# Antibody Fv designs against bacteriophage CII protein from Rhodobacterales

Target: MFHKKGNIFHGGSQDLVSAVEYREAVRSALTYELGGAGRAAKATIKWTGVSQRTAKNWIAGSYGPSGEHLIGLMKHSDSVMGVVLELAGRHETLAIQRVEIVRRELREVLKVLDAICAADDASSET

Starting heavy (HC) and light (LC) chains, each numbered sequentially: VH: EVQLQQSGAELVRPGASVKLSCTASGFKYILSESHWVKQRPEQGLEWIGRIDLFFLSTRYAPKFQDKATITADTSSNTAYLQLSSLTSEDTAVYYCTRSPLPSALQFLYWGQGTTLTVSS VL: DIQMTQTTSSLSASLGDRVTISCRASQDDDYDVNWYQQKPDGTVKLLIYYTDKLQSGVPSRFSGSGSGTDYSLTISNLEQEDIATYFCQQYVDNQWTFGGGTKLEIK

The two are predicted to dock like this:
């Protein structure tokens, strides 16, 4: 249970996010998105350029990323972006972010379908 | 206080389908994930799958890919587990469980379990 | 194949004992092993998350430890209410997997 006062975890303008809350949220988001702690550490190094020790410390929850590194993680990780928006109490923005994820996936599907249709048209001429 | 209330026990015949439900209360936002877990009599716990309660997207353990369908109704804060083509192997207690946050890994909140019995 | 192994399926101990329940993960870089307690009535509770973090409201006599592939749950000063089955769990390859469980009985 994260908060005794609320039924769901949130970061409102009147609540401070503790260092423990921050570290646990970031580690969890990275591990979840990447399918495991080892994969999370490798991707984190690739995304931010930090040392293996630093990435492992973030994944272990021992330390949280600095502001500039958090921005880097948010650029690459939908889960980190989502948890930051949740902690910041930006629930309407979080809903918009989730819609944009779906739009991005749909655009990828459309690219595949367009390629199939183009190949079919070309083959029908031969 | 967060609570997960599951539907009552089910007795069904082989070959039928069943839909189990789990209603959450005490959540202000429903963006955490809902999970289902199977426990056969006197056996261990098996993760079946999960659903993202905002997009209703699902992920399943491979052995349940063709057996289970997880859905949800976000307006009623209710998740569902549908099991098809029931056999005696499906006789078990089924738990719903929720993570505390989006993308959290621990199963913090647990329902009371629903007993499913498949017999002729 | 992703598996968690709890080789001890049943364990008997006396009140006041220190009990250690072991769990082996399938991969040695997993930092996220959780522990659950299932009471005889079927009630399931989270005890330990992220290997060694005690969940709020869980008695301090419970602790978790481990690294690599070997993880353990320790119960110090065993009490009657600790009669239960204990399950470890990990998240690997986008899946949650449980150990087979260790049933703890009081003699």
């Amino acid at each position: 249970m994260f908060h005794k006062k609320g039924n769901i975890f949130h970061g409102g303008s009147q609540d401070l996010v503790s260092a423990v809350e921050y570290r646990e949220a970031v580690r969890s988001a990275l591990t979840y998105e990447l399918g495991g702690a080892g994969r999370a550490a490798k991707a984190t190094i690739k995304w931010t350029g930090v040392s293996q020790r630093t990435a492992k410390n973030w994944i272990a929850g021992s330390y949280g990323p600095s502001g500039e590194h958090l921005i880097g993680l948010m650029k690459h990780s939908d889960s980190v972006m989502g948890v930051v928006l949740e902690l910041a109490g930006r629930h309407e923005t979080l809903a918009i972010q989730r819609v944009e994820i779906v739009r991005r996936e749909l655009r990828e599907v459309l690219k595949v379908l367009d390629a199939i249709c183009a190949a079919d048209d070309a083959s029908s001429e031969t | 206080e967060v609570q997960l209330q599951q539907s009552g026990a089910e007795l069904v015949r082989p070959g039928a389908s069943v839909k189990l439900s789990c209603t959450a209360s005490g959540f202000k936002y429903i963006l955490s994930e809902s999970h289902w877990v199977k426990q056969r009599p006197e056996q261990g716990l098996e993760w079946i799958g999960r659903i993202d309660l905002f997009f209703l997207s699902t992920r399943y353990a491979p052995k349940f890919q063709d057996k289970a369908t997880i859905t949800a109704d976000t307006s009623s804060n209710t998740a569902y587990l549908q099991l098809s083509s029931l056999t005696s192997e499906d006789t078990a207690v089924y738990y719903c469980t929720r993570s505390p946050l989006p993308s959290a890994l621990q199963f913090l909140y647990w329902g009371q379990g629903t007993t499913l019995t498949v017999s002729s | 194949d992703i598996q968690m192994t709890q080789t001890t399926s049943s364990l008997s101990a006396s009140l006041g004992d220190r009990v250690t329940i072991s769990c082996r993960a399938s991969q040695d870089d997993d930092y996220d092993v959780n522990w659950y307690q299932q009471k005889p009535d079927g009630t399931v509770k989270l005890l330990i998350y992220y290997t060694d973090k005690l969940q709020s409201g869980v008695p301090s006599r419970f602790s978790g430890s481990g690294s690599g592939t070997d993880y353990s749950l320790t119960i110090s000063n065993l009490e009657q209410e600790d009669i239960a089955t204990y399950f470890c769990q990990q998240y690997v390859d986008n899946q949650w997997t449980f150990g087979g469980g260790t049933k703890l009985e009081i003699k």

None of these binders has been made or tested, and all structures and binding effects are predictions.

## Design 1: HC Gln106 to Met, LC Tyr50 to Asp

HC Gln106 grazes target Phe2, while LC Tyr50 (CDR-L2) lies against target Glu24 and Arg27 and hydrogen-bonds to Ser28. How does changing both compare with the parent sequence, the best so far?

Result: Predicted binding is reduced, and the complex cannot be placed reliably. Trading an aromatic ring for an acid near target Glu24 may contribute.

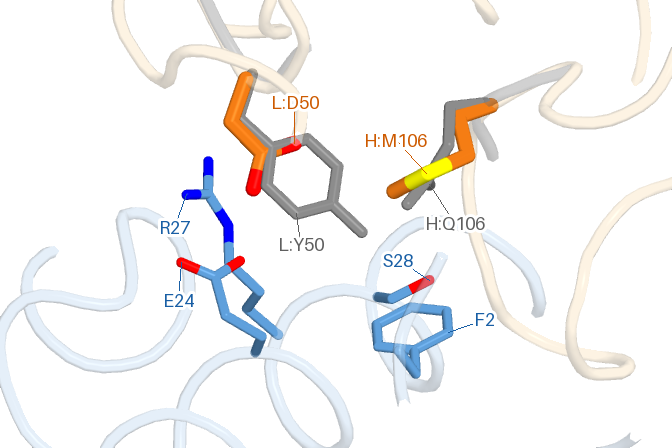
LC Tyr50 to Asp and HC Gln106 to Met, overlaid on the earlier pose, with old side chains gray, new ones orange and target Phe2, Glu24, Arg27 and Ser28 blue. Dashes in these pictures mark polar contacts in a single prediction; the text goes by what most predictions agree on, which may be fewer bonds.

## Design 2: HC Phe27 to Leu, HC Phe55 to Lys

HC Phe27 has no stable contact, and HC Phe55 (CDR-H2) rests on target Arg98 and Val102. What happens with a smaller residue and a positive charge?

Result: Computed binding goes up, and this becomes the parent sequence. In a shifted pose, HC Lys55 forms a salt bridge with target Glu33, touches Asp78 and hydrogen-bonds to Ser79. Charge complementarity probably helps, although HC Leu27 could act indirectly.

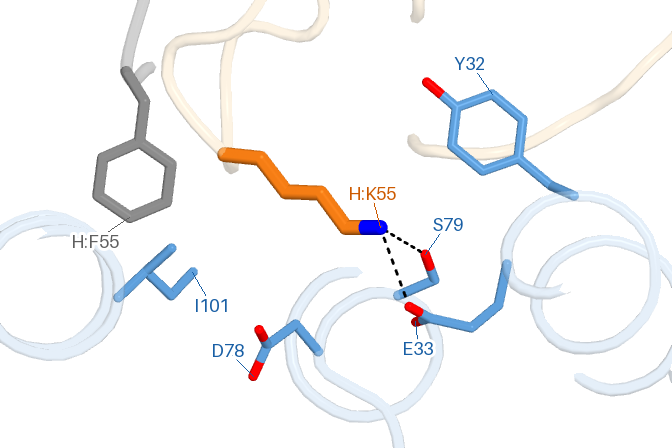
HC Phe55 to Lys near target Glu33, Asp78 and Ser79, with the old binder overlaid on the new pose.

## Design 3: HC Lys28 to Tyr, LC Tyr49 to Met, LC Tyr91 to Glu

HC Lys28 pairs with target Glu21, and LC Tyr49 hydrogen-bonds to target Glu24. LC Tyr91 (CDR-L3) covers target Thr31, Tyr32 and Gly35 and bonds to the Tyr32 backbone. Can all three be replaced?

Result: The combination is predicted to be severely damaging. No dependable pose emerges, and any of the three substitutions could be responsible.

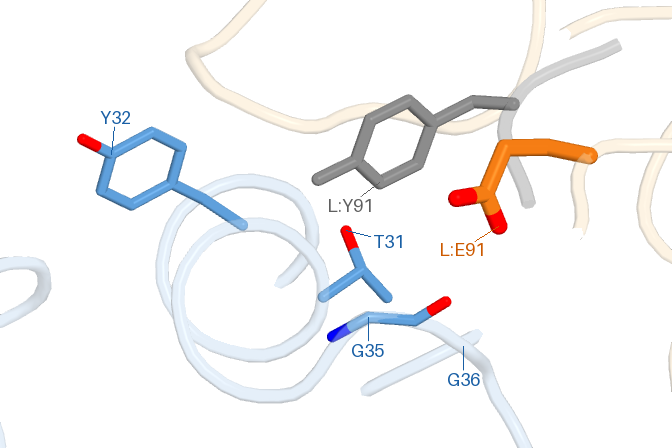
LC Tyr91 to Glu beside target Thr31, Tyr32, Gly35 and Gly36.

## Design 4: LC Tyr91 to Gln, LC Asp93 to Ser

Close to LC Tyr91, LC Asp93 makes a salt bridge with target Arg39 and a backbone hydrogen bond with Gly35. How do neutral polar replacements fare?

Result: Computed binding goes down. Neither new residue holds a contact, suggesting that CDR-L3 loses its grip.

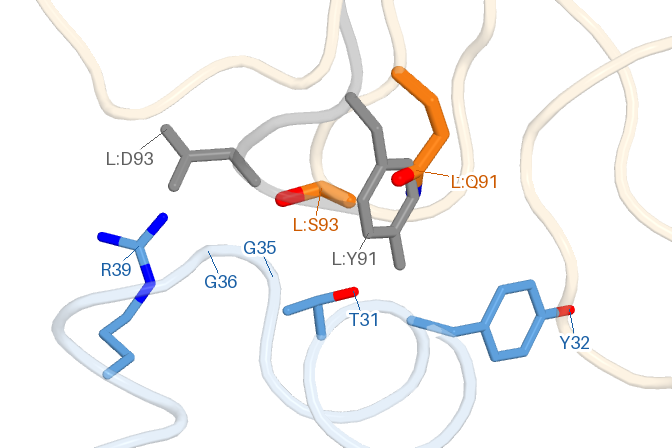
LC Tyr91 to Gln and LC Asp93 to Ser near target Tyr32, Gly35 and Arg39.

## Design 5: HC Phe54 to Arg, HC Leu56 to Glu

In CDR-H2, HC Phe54 touches target Asp78, Gly82, Leu94, Gln97 and Ile101, and HC Leu56 meets target Arg98. What do charges do here?

Result: Predicted binding is essentially unchanged. HC Arg54 retains target Gly82 and Leu94, and a salt bridge from HC Glu56 to target Arg98 may offset the lost packing.

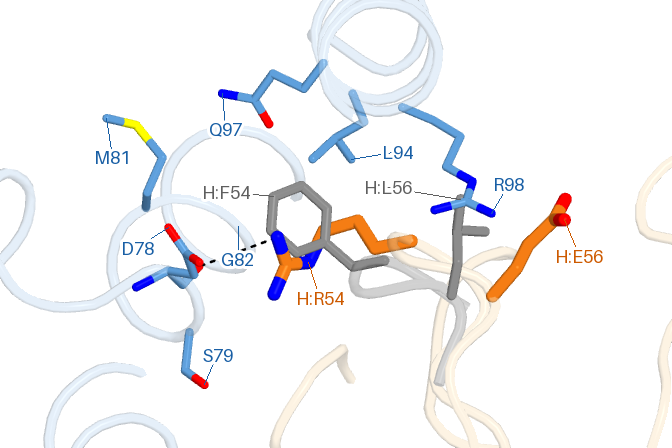
HC Phe54 to Arg and HC Leu56 to Glu near target Gly82, Leu94 and Arg98.

## Design 6: HC Ile30 to Phe, HC Leu31 to Phe, HC Asp52 to Ile

In CDR-H1, HC Ile30 contacts target Glu86 and His91, and HC Leu31 contacts target Glu86 and Leu94. HC Asp52 hydrogen-bonds to target Tyr32. What does more hydrophobic bulk do?

Result: It is predicted to be tolerated, without gain. HC Phe31 spreads over target His91, Leu94, Ala95 and Arg98, and HC Ile52 reaches target Arg98. HC Phe30 makes little contact and earlier hydrogen bonds vanish, so gains and losses seem to cancel.

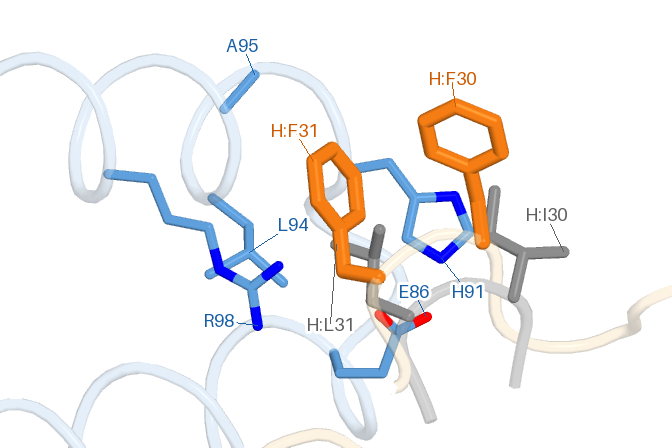
HC Ile30 to Phe and HC Leu31 to Phe near target Glu86, His91, Leu94 and Arg98.

## Design 7: HC Glu33 to Asp, LC Tyr91 to Gln

Both original residues touch and hydrogen-bond to target Tyr32. How do smaller side chains compare?

Result: Computed binding stays about level. Both replacements keep a bond to target Tyr32, though the ring's packing is gone. Glutamine can thus serve at LC 91, which hints that losing LC Asp93 mattered in design 4.

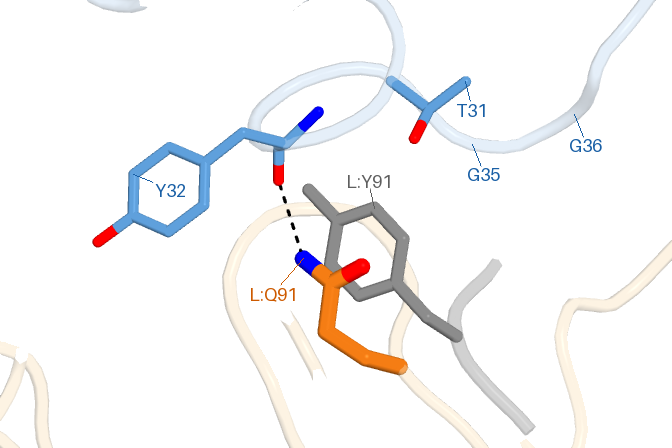
LC Tyr91 to Gln beside target Thr31, Tyr32 and Gly35.

## Design 8: HC Arg50 to Ile, LC Tyr49 to His

HC Arg50 (CDR-H2) hydrogen-bonds to target Tyr32, and framework LC Tyr49 to target Glu24. What follows from replacing these donors?

Result: Predicted binding is improved, giving a new parent sequence. HC Ile50 sits against target Tyr32, while LC His49 has no lasting contact. The target ring may prefer a nonpolar neighbor to a partly buried charge.

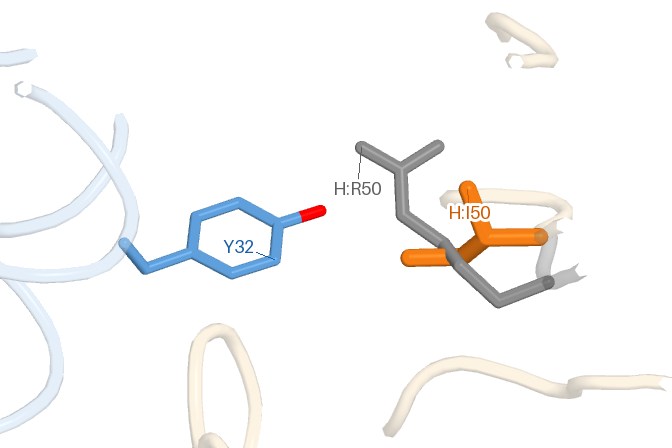
HC Arg50 to Ile beside target Tyr32.

## Design 9: HC Ile50 to Arg, HC Leu101 to Ile

HC Ile50 adjoins target Tyr32, and HC Leu101 (CDR-H3) touches target Ala25 and Val83. What is the effect of arginine together with a leucine isomer?

Result: The pair is expected to hurt. HC Ile101 meets target Val83 and Leu87, and HC Arg50 regains its hydrogen bond, which may be worth less than the packing it replaces.

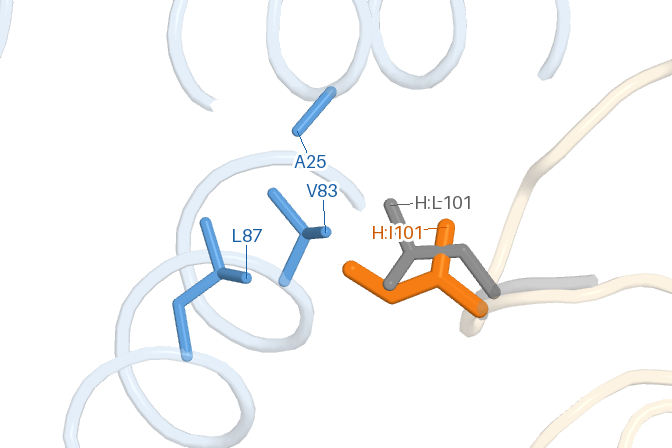
HC Leu101 to Ile near target Ala25, Val83 and Leu87.

## Design 10: HC Leu27 to Phe, HC Ile50 to Arg

HC Leu27 stays clear of the target, whereas HC Ile50 touches target Tyr32. What if both revert?

Result: Computed binding goes down sharply. HC Arg50 bonds to target Tyr32, but HC Asp52 stops doing so. Arginine may disturb CDR-H2; contacts do not reveal any role for HC Phe27.

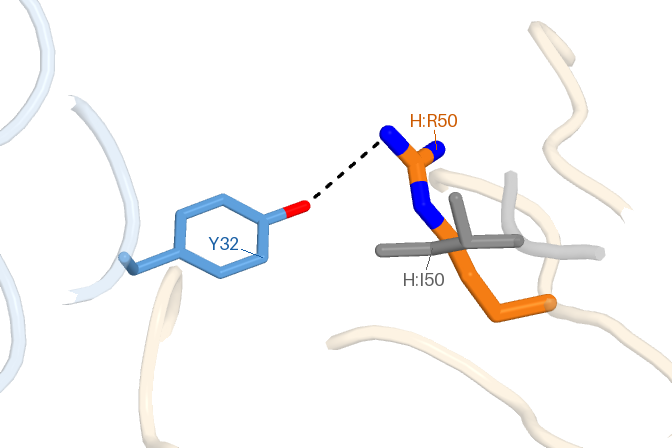
HC Ile50 to Arg beside target Tyr32.

## Design 11: HC Gln106 to Ala, LC Tyr31 to Asp

HC Gln106 has no regular partner, and LC Tyr31 (CDR-L1) only brushes target Ala37. Do such peripheral positions matter?

Result: Predicted binding is reduced. Neither replacement engages the target, and HC Leu101 loses target Val83. The contacts offer little explanation.

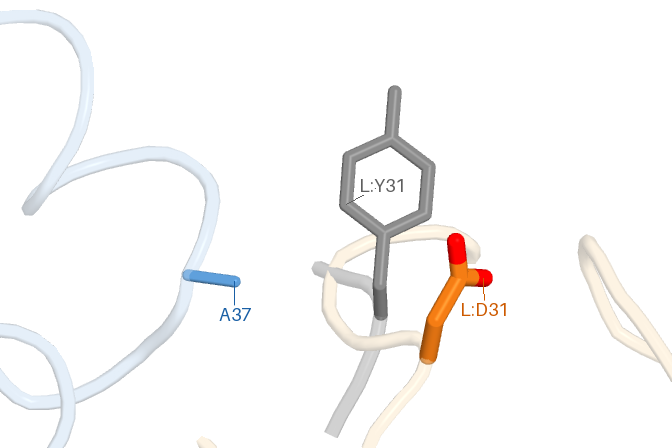
LC Tyr31 to Asp near target Ala37.

## Design 12: HC Lys55 to Asp, HC Arg59 to Val, HC Leu101 to Met

HC Lys55 pairs with target Glu33, HC Arg59 skims target Tyr32, and HC Leu101 touches target Ala25 and Val83. How does this set, including a charge reversal, fare?

Result: It is predicted to be damaging. The pose moves, with HC Asp55 pairing with target Arg98, HC Met101 meeting target Glu21, Glu24 and Ala25, and HC Val59 disengaged. An acid plausibly cannot occupy the lysine's acidic site.

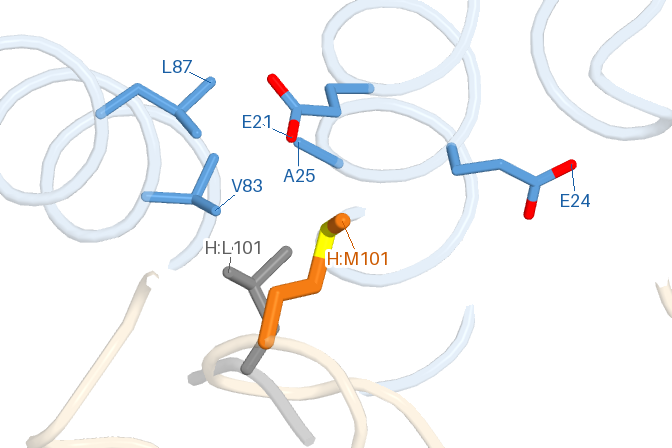
HC Leu101 to Met near target Glu21, Glu24, Ala25 and Val83.

## Design 13: HC Ile50 to Trp, HC Phe54 to Trp

HC Ile50 meets target Tyr32, and HC Phe54 spans a patch including target Gly82, Leu94, Arg98 and Ile101. What do two tryptophans do?

Result: Predicted binding is greatly reduced. HC Trp50 still touches target Tyr32, while HC Trp54 gains target Ser79 but loses Arg98 and Ile101. One or both rings may be too large.

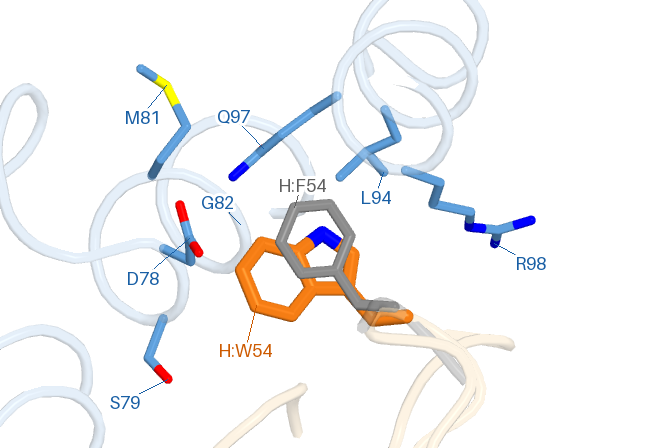
HC Phe54 to Trp near target Asp78, Ser79, Gly82, Leu94 and Arg98.

## Design 14: LC Asp29 to Ser, LC Tyr91 to Glu

LC Asp29 (CDR-L1) lightly touches target Gly38, and LC Tyr91 covers target Thr31, Tyr32 and Gly35. What if the acid moves between loops?

Result: This is expected to hurt badly, and the pose becomes uncertain. Since glutamine is tolerated at LC 91 in design 7, a negative charge beside the target's backbone carbonyl is a likely problem.

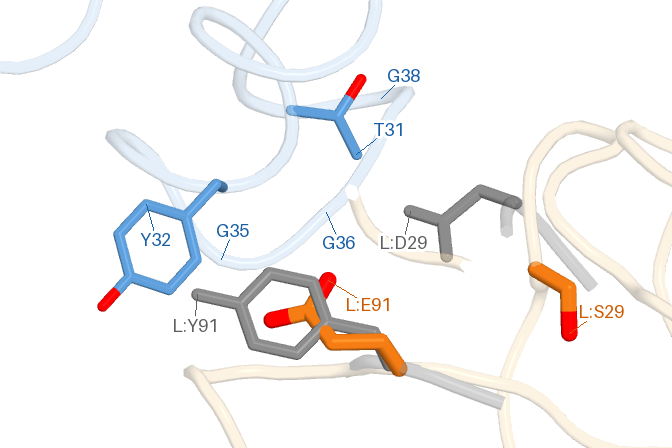
LC Tyr91 to Glu and LC Asp29 to Ser near target Tyr32, Gly35 and Gly38.

## Design 15: HC Ile50 to Arg, HC Asp52 to Asn

HC Ile50 presses on target Tyr32, and HC Asp52 hydrogen-bonds to it. How does arginine fare beside a neutral amide?

Result: Computed binding falls steeply. HC Arg50 bonds to target Tyr32, which HC Asn52 hardly reaches. Every return to arginine has ranked lower, implicating it, though always alongside another change.

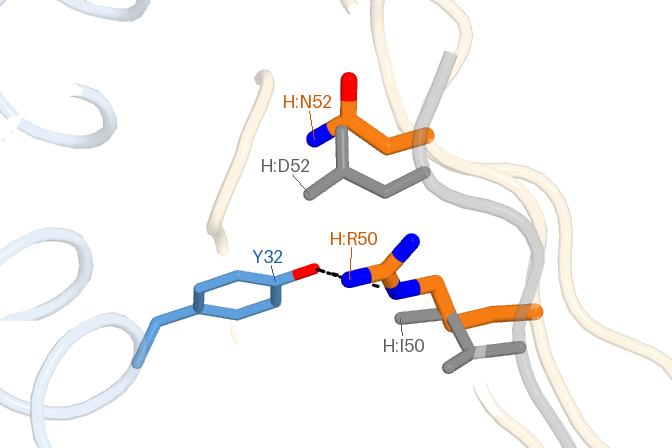
HC Ile50 to Arg and HC Asp52 to Asn beside target Tyr32.

## Design 16: HC Asp52 to Met, HC Lys55 to Asp, LC Tyr50 to Trp

HC Asp52 bonds to target Tyr32, HC Lys55 to target Glu33 and Ser79, and LC Tyr50 lies on target Arg27 and Ser28. What does exchanging all three do?

Result: Predicted binding is strongly reduced. HC Met52 touches target Tyr32, LC Trp50 adds a bond to target Glu24, and HC Asp55 merely rests on target Arg98. Losing the lysine's interactions probably contributes again.

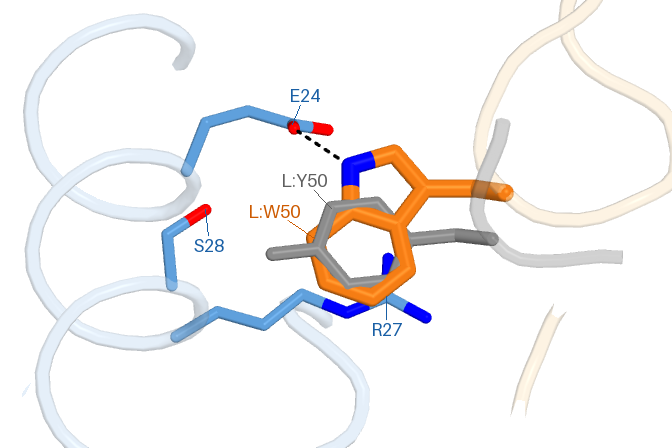
LC Tyr50 to Trp near target Glu24, Arg27 and Ser28.

## Design 17: HC Glu33 to Thr, HC Phe54 to Val, HC Pro102 to Val

HC Glu33 touches target Tyr32, HC Phe54 covers the patch around target Leu94, and HC Pro102 (CDR-H3) meets target Glu86. How do compact, branched residues compare?

Result: The set is predicted to be advantageous and is kept. HC Thr33 and Val54 make only faint contact, but HC Val102 nestles against target Ala25, Val83, Glu86 and Leu87, and HC Leu101 takes over target Gly82 and Leu94. Shrinking HC 54 may give CDR-H3 room, though no single change can be credited.

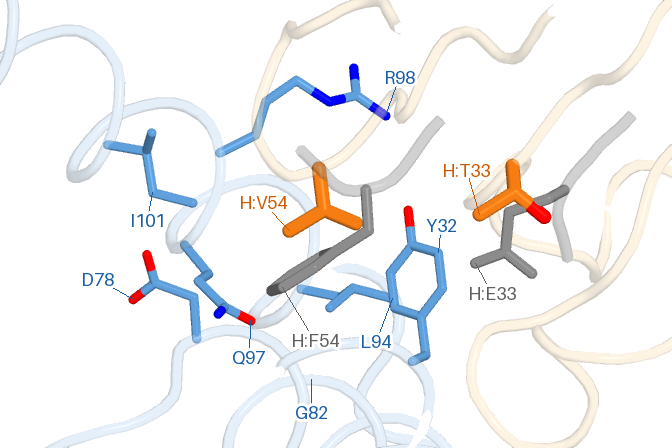
HC Phe54 to Val and HC Glu33 to Thr near target Tyr32, Gln97, Arg98 and Ile101.

## What the predictions favor

Design 17, which carries the changes from designs 2 and 8, is the best overall. Its modelled interface is confident and its predicted binding far exceeds the start's.

Final sequence: VH: EVQLQQSGAELVRPGASVKLSCTASGLKYILSTSHWVKQRPEQGLEWIGIIDLVKLSTRYAPKFQDKATITADTSSNTAYLQLSSLTSEDTAVYYCTRSPLVSALQFLYWGQGTTLTVSS VL: DIQMTQTTSSLSASLGDRVTISCRASQDDDYDVNWYQQKPDGTVKLLIHYTDKLQSGVPSRFSGSGSGTDYSLTISNLEQEDIATYFCQQYVDNQWTFGGGTKLEIK

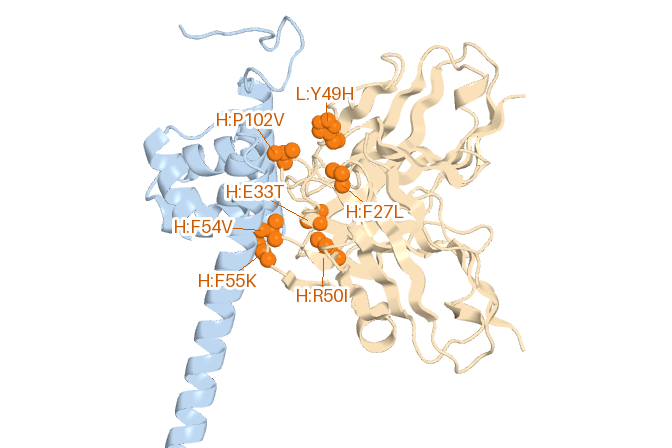
The final complex, with the target pale blue, the binder pale orange and side chains that differ from the start as orange spheres.

The predictions favor surrounding target Tyr32 with hydrophobic and aromatic residues: HC Ile50, Ala104 and Leu105, and LC Tyr91 and Trp96, with HC Asp52 supplying a hydrogen bond. Aliphatic residues at HC 101 and 102 suit the surface formed by target Ala25, Val83, Leu87 and Leu94, while HC 54 can be small.

Charges are favored where they meet their opposites: HC Lys55 with target Glu33, LC Asp32 with target Arg27, and LC Asp93 with target Arg39. Judging from combined changes, the predictions argue against arginine at HC 50, paired tryptophans at HC 50 and 54, aspartate at HC 55 and glutamate at LC 91.